# Side chains at the interface of a minibinder and a BRCT domain

An arginine stands out from a helix on the BRCT domain of DNA ligase from Phytoplasma mali, offering a positive charge beside loops with exposed backbone. Across those loops, a lysine-rich helix completes the target site. An 88-residue minibinder meets this surface with its first and third helices.

Target sequence: IKNNIFKNKKVIFTGILEKYSRNQAQNIVIELGGVIINSITNKTNYLILGKNPGSKLLKAKKFNIKVLQEHEFEELIK

Starting binder: GPTPPVRQLMREAAAGWRVVVAGFELSEAGPLTPRERQALRTAIRRLNTALRRVQRDIRRGEVDANKVSNLMAYARDLVQEAQEILAQ

Predicted starting complex, target first:
Amino acid sequence: IKNNIFKNKKVIFTGILEKYSRNQAQNIVIELGGVIINSITNKTNYLILGKNPGSKLLKAKKFNIKVLQEHEFEELIK
Amino acid sequence: GPTPPVRQLMREAAAGWRVVVAGFELSEAGPLTPRERQALRTAIRRLNTALRRVQRDIRRGEVDANKVSNLMAYARDLVQEAQEILAQ
Repeated sequence: IKNNIFKNKKVIFTGILEKYSRNQAQNIVIELGGVIINSITNKTNYLILGKNPGSKLLKAKKFNIKVLQEHEFEELIK
Repeated sequence: GPTPPVRQLMREAAAGWRVVVAGFELSEAGPLTPRERQALRTAIRRLNTALRRVQRDIRRGEVDANKVSNLMAYARDLVQEAQEILAQ
């Protein structure tokens, strides 16, 4: 079993992913026991960042939420 | 190249992104003016219209859903972000 940092974690995606479809990436997180959310709060654990992020990146920085680039996400789910 | 509806959605997503980022920053500085709120509502309307046109072309078989799914998800995110800013 690979190191599963997403179990019981609240994960949100933003921007345009280049390698994964949004649905594929979200389903992987769900399979690893994570929870997909639509809105950032101070309880959010990870923001997965594609191209041209919206205001979610600004909120993530405000709440000091861990931000992962798409390639970093890919490395973690291998 | 992308079809006219897909190109329109790309343009509306770029425009919507600018409105949403500016709207968020302004809302952190204080209440939005009526003009600023209207800009967000206009962005929502234009994004939703562009999304509906692409969805229609997907149903007609003119656009491959898999090739535009990420763009459409992104545009839906922008609509949600604009709505959240307006709800503050």

Every structure and every change in binding described here comes from a computational model, and none is measured. Each round applies one or two swaps to the best design so far.

## Helix 3 and the charged edges

Round 1 puts aspartate in place of Ala73, a helix 3 residue resting against the target's Arg22. Predicted binding is essentially unchanged, so alanine stays. The aspartate also lies against Arg22 but forms no salt bridge: opposite charges can be neighbours without pairing.

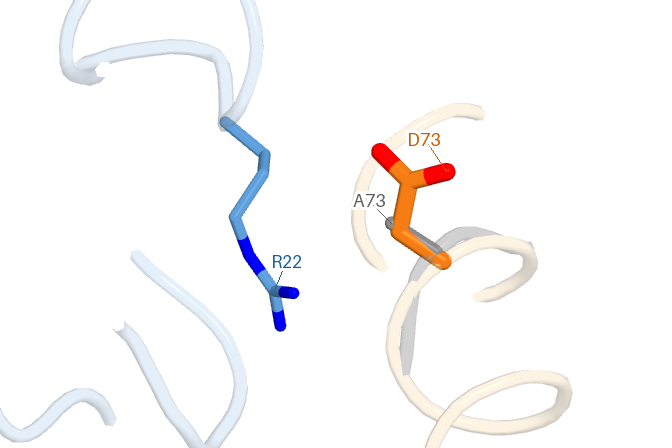
Aspartate in place of Ala73 beside target Arg22, with the old side chain gray, the new one orange and the target blue. Each close-up shows one of several predicted models, with close polar atoms joined by dashes; the description keeps to bonds found in a majority of the models.

Round 2 combines aspartate in place of Glu28 with asparagine in place of Glu84. Glu28, on helix 1, forms a salt bridge with target Lys62, while Glu84, on helix 3, pairs with target Lys59 and hydrogen-bonds to Ser39. Predicted binding is greatly reduced, and no reliable bound arrangement emerges. Shorter side chains may fail to reach their partners, though the two effects cannot be separated.

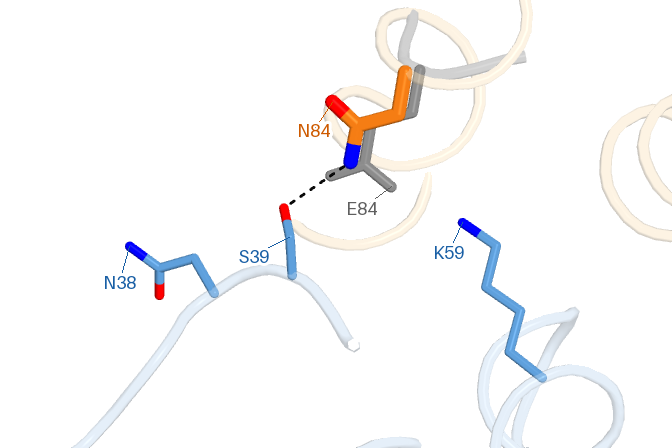
Asparagine in place of Glu84, with target Asn38, Ser39 and Lys59.

Round 3 tries leucine in place of Tyr74, which lies against target Gly15, Ile16 and Asn52 and hydrogen-bonds to the Asn52 backbone. Predicted binding is reduced. Leucine only grazes Asn52, and the binder's nearby Asn70 loses its bonds to the backbone of target Leu17 and Tyr20. A flat ring probably fits between these loops better than a branched chain.

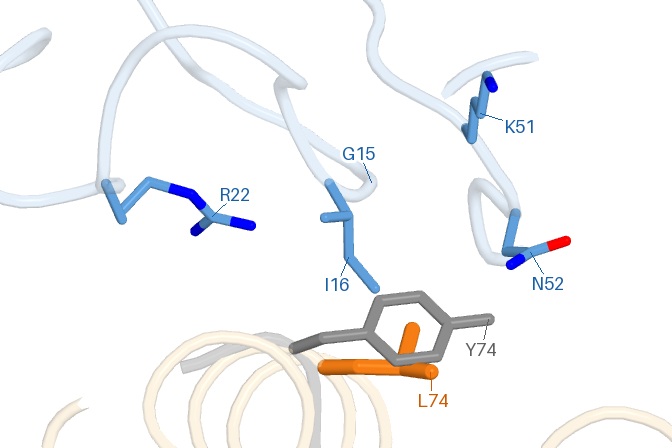
Leucine in place of Tyr74, near target Gly15, Ile16 and Asn52.

## Along the lysine-rich helix and its neighbouring loops

Round 4 sets glutamine in place of Val20 and tryptophan in place of Phe24, both on helix 1. The valine just brushes target Ser55, while the phenylalanine covers Ser55, Leu58 and Lys59. Predicted binding is about unchanged, and neither swap is kept. Glutamine adds hydrogen bonds to Ser55 and tryptophan extends to target Lys62, but new contacts may only repay the cost of displacing water and ordering side chains.

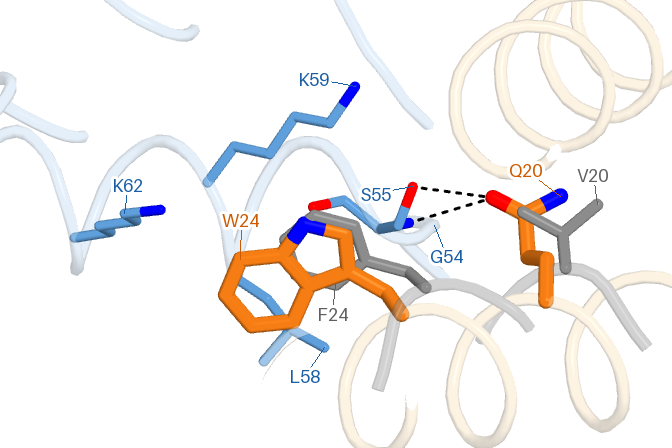
Glutamine in place of Val20 and tryptophan in place of Phe24, with target Ser55, Leu58, Lys59 and Lys62.

In round 5, isoleucine in place of Phe24 accompanies threonine in place of Glu84. Both original residues contact target Lys59, one through packing and the other through charge. The pair leaves predicted binding sharply reduced, with no dependable model of the complex. Both replacements are shorter and branch near the backbone, which could cost reach and, especially for threonine, helix stability.

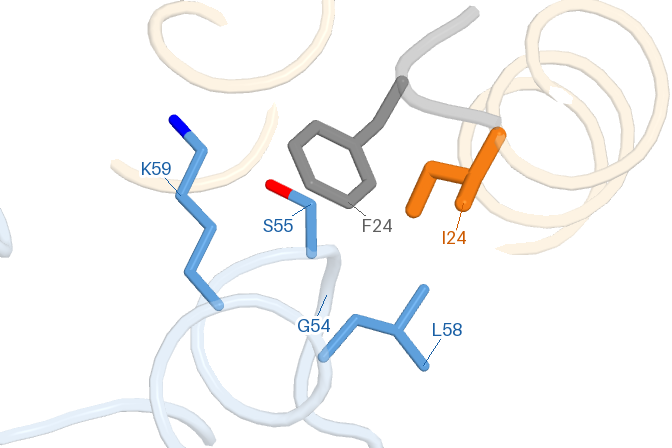
Isoleucine in place of Phe24, facing target Ser55, Leu58 and Lys59.

Round 6 introduces proline in place of Val20, at the fringe of target Ser55, and lysine in place of Tyr74, the ring against target Gly15, Ile16 and Asn52. Predicted binding is greatly reduced, and the binder cannot be placed with confidence. Proline tends to disrupt helices, and lysine brings positive charge toward target Arg22, so either could be responsible.

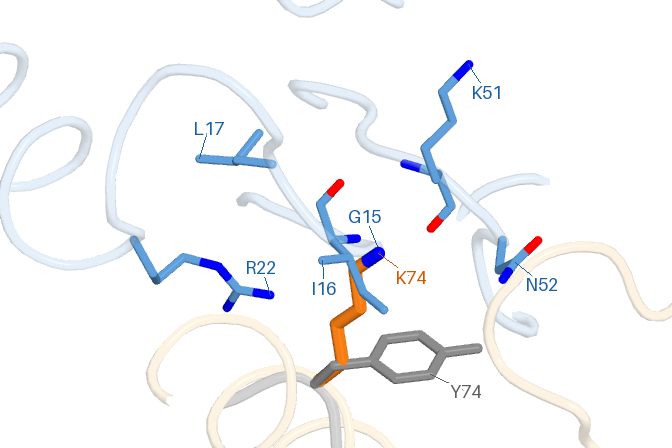
Lysine in place of Tyr74, overlaid on the earlier design's pose near target Ile16, Arg22 and Asn52.

Round 7 tests phenylalanine in place of Gln80 and serine in place of Glu81. Gln80 hydrogen-bonds to target Ser39 and the Asn38 backbone. Glu81 touches target Gly54, bonds to the side chain and backbone of Ser55, and pairs with Lys56. Predicted binding is heavily reduced, leaving no trustworthy arrangement to inspect. The likely cost is this polar network, since phenylalanine cannot replace the hydrogen bonds and serine is short and uncharged.

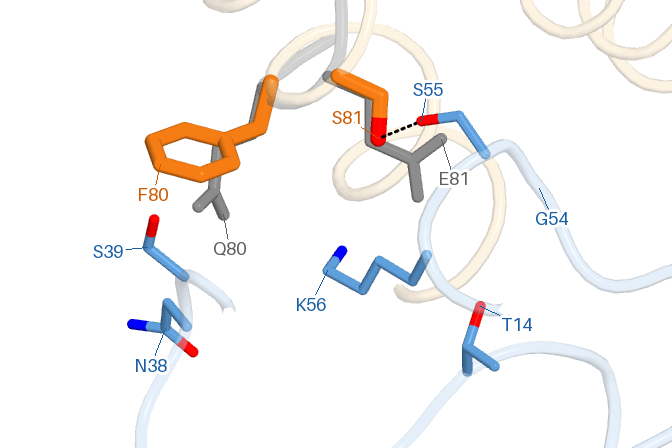
Phenylalanine in place of Gln80 and serine in place of Glu81, with target Asn38, Ser39, Ser55 and Lys56.

Round 8 uses aspartate in place of Glu28 and asparagine in place of Asp77, the salt-bridge partners of target Lys62 and Arg22 respectively. Again predicted binding is greatly reduced and the docking is uncertain. Shortening one acid while neutralizing the other plausibly loosens both sides of this positively charged site.

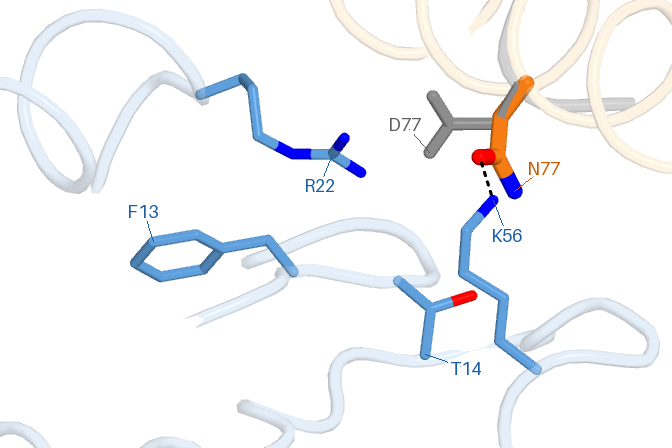
Asparagine in place of Asp77, near target Thr14, Arg22 and Lys56.

## The exposed backbone of the target loops

Round 9, still working from the starting binder, puts arginine in place of Trp17, a helix 1 residue that hydrogen-bonds to the backbone of target Pro53. Predicted binding is greatly improved, and this becomes the best design so far. Arginine keeps that bond and also settles against target Asn52. Elsewhere, binder Glu28 gains packing against Lys62, while binder Glu84 loses its salt bridge to Lys59. A flexible chain tipped with several hydrogen-bond donors may suit the loop's carbonyls better than a rigid indole.

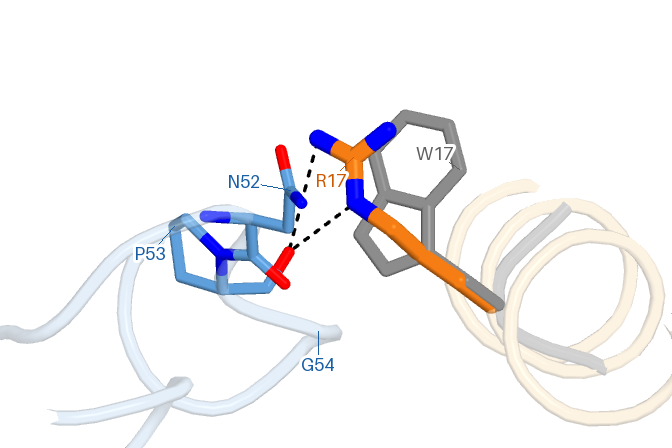
Arginine in place of Trp17, beside target Asn52, Pro53 and Gly54.

With Arg17 carried forward, round 10 adds alanine in place of Glu28, the partner of target Lys62, and serine in place of Asn70. The asparagine touches target Ser21 and bonds to the backbone of target Leu17, Tyr20 and Arg22. Predicted binding is reduced. Alanine makes no lasting contact, and serine retains only the Arg22 bond. An amide can bridge backbone groups that a small hydroxyl probably cannot span, although the lost salt bridge may also matter.

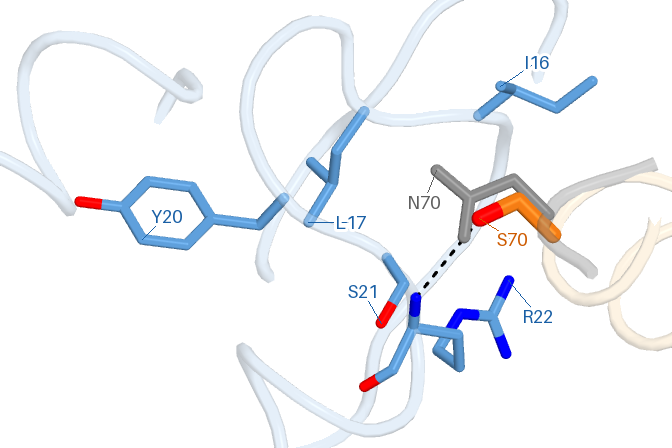
Serine in place of Asn70, with target Leu17, Tyr20, Ser21 and Arg22.

Round 11 brings serine in place of Phe24, which covers target Ser55, Leu58 and Lys59, and tyrosine in place of Glu81, which bonds to Ser55 and Lys56. The result is greatly reduced predicted binding and no convincing complex. Removing a hydrophobic surface and a charge together likely weakens the hold on this target helix from both sides.

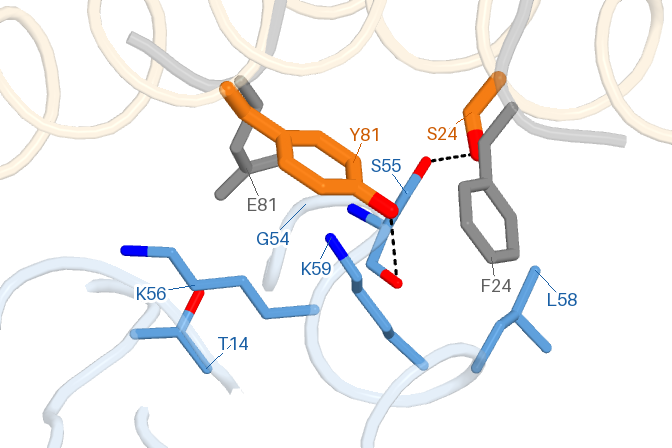
Serine in place of Phe24 and tyrosine in place of Glu81, around target Ser55, Lys56, Leu58 and Lys59.

Round 12 tries leucine in place of both Arg17, which engages target Asn52 and Pro53, and Val21, which sits on target Gly54. Predicted binding is sharply reduced, and the binder's position is unresolved. Leucine's side chain cannot donate the hydrogen bond that tryptophan and arginine both supply, though a poor fit over Gly54 could contribute.

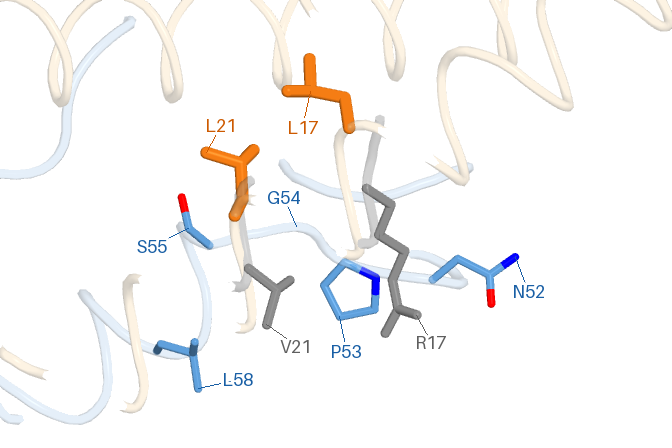
Leucine in place of both Arg17 and Val21, overlaid on the earlier design's pose by target Asn52, Pro53 and Gly54.

Round 13 pairs isoleucine in place of Val21, over target Gly54, with histidine in place of Tyr74, which contacts target Gly15, Ile16 and Asn52. Predicted binding is improved, and both swaps join Arg17 in the best design so far. Isoleucine stays on Gly54, histidine keeps only the Ile16 contact, and binder Arg17 now also presses against Pro53. The contacts do not readily explain the gain, and neither swap can be credited alone.

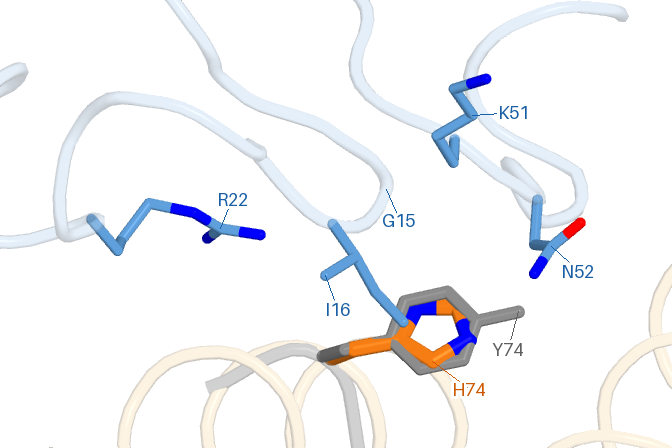
Histidine in place of Tyr74, near target Gly15, Ile16 and Asn52.

## Around target Gly54, Lys56 and Ile16

Round 14 puts tyrosine in place of Asn70, which bonds to the target backbone leading into Arg22, and methionine in place of Glu81, which contacts target Gly54, Ser55 and Lys56. Predicted binding is greatly reduced, with no reliable placement. Tyrosine may be too bulky for the loop, while methionine offers roughly glutamate's length without its charge.

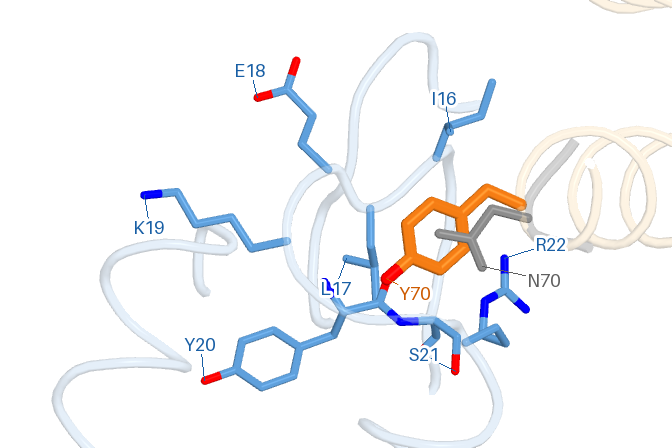
Tyrosine in place of Asn70, overlaid on the earlier design's pose along target Ile16 through Arg22.

Round 15 makes a single swap, alanine in place of Glu81, the partner of target Ser55 and Lys56. This alone leaves predicted binding greatly reduced and the complex poorly defined. The carboxylate probably anchors the binder by accepting hydrogen bonds at the start of the target helix while pairing with the lysine. That reading also fits the rounds with serine, tyrosine and methionine here.

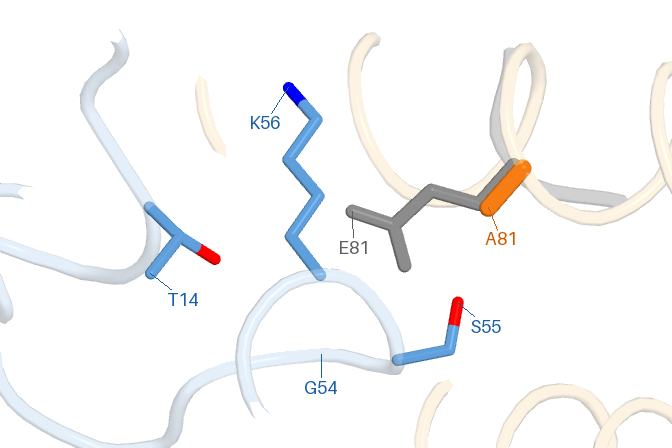
Alanine in place of Glu81, with target Gly54, Ser55 and Lys56.

Round 16 tests alanine in place of Ile21 and asparagine in place of His74, which rest on target Gly54 and Ile16 respectively. Predicted binding is reduced. Alanine leaves Gly54 and only skims target Leu58. Asparagine keeps the Ile16 contact and bonds to the Asn52 backbone, but binder Arg17 loses its backbone bonds to Asn52 and Pro53. Bulk at binder position 21 may help seat Arg17, though losing the ring at 74 could matter too.

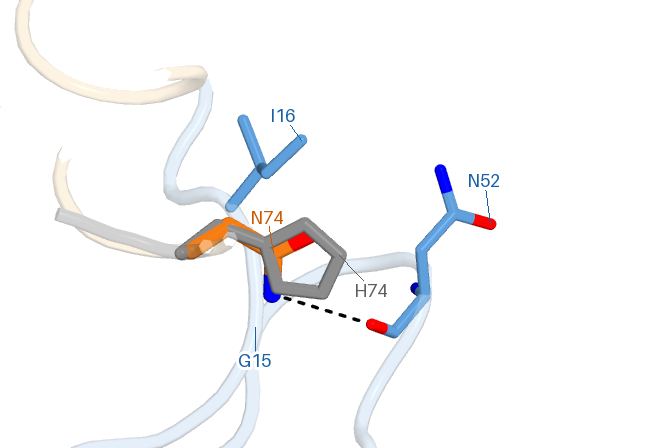
Asparagine in place of His74, with target Gly15, Ile16 and Asn52.

## The whole interface

The best design overall comes from round 13, with arginine in place of Trp17, isoleucine in place of Val21 and histidine in place of Tyr74. Its interface is modelled with confidence, and its predicted binding is greatly improved over the start.

Final binder: GPTPPVRQLMREAAAGRRVVIAGFELSEAGPLTPRERQALRTAIRRLNTALRRVQRDIRRGEVDANKVSNLMAHARDLVQEAQEILAQ

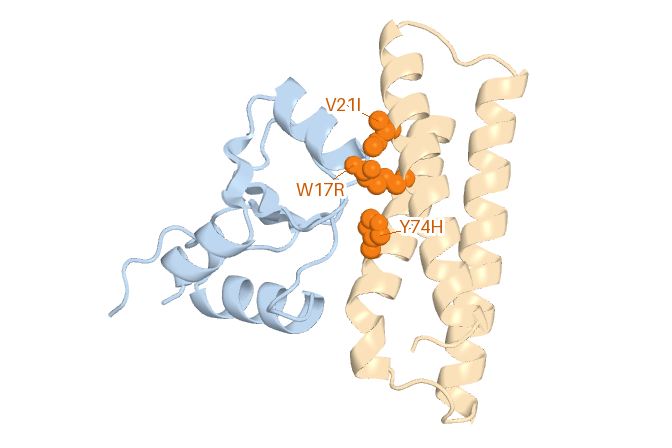
The final complex, with the target pale blue, the binder pale orange and the side chains that differ from the start as orange spheres.

The predictions most clearly favor two binder residues, each tested alone: glutamate at 81 for target Ser55 and Lys56, and arginine at 17 for the backbone of target Asn52 and Pro53. They also favor an aromatic ring at 74 against target Ile16, with histidine there and isoleucine at 21, over target Gly54, the best combination tried.

Paired swaps give less direct support for a large aromatic at binder position 24, amides at 70 and 80 for the target's backbone, and acids at 28, 77 and 84 facing target Lys62, Arg22 and Ser39 respectively. The predictions disfavor shortening or neutralizing these acids, giving up the rings, and probably putting proline within helix 1. Extra contacts alone bring no assured predicted gain, so the side chains to choose are those whose reach and chemistry match the target's exposed backbone and positive charges.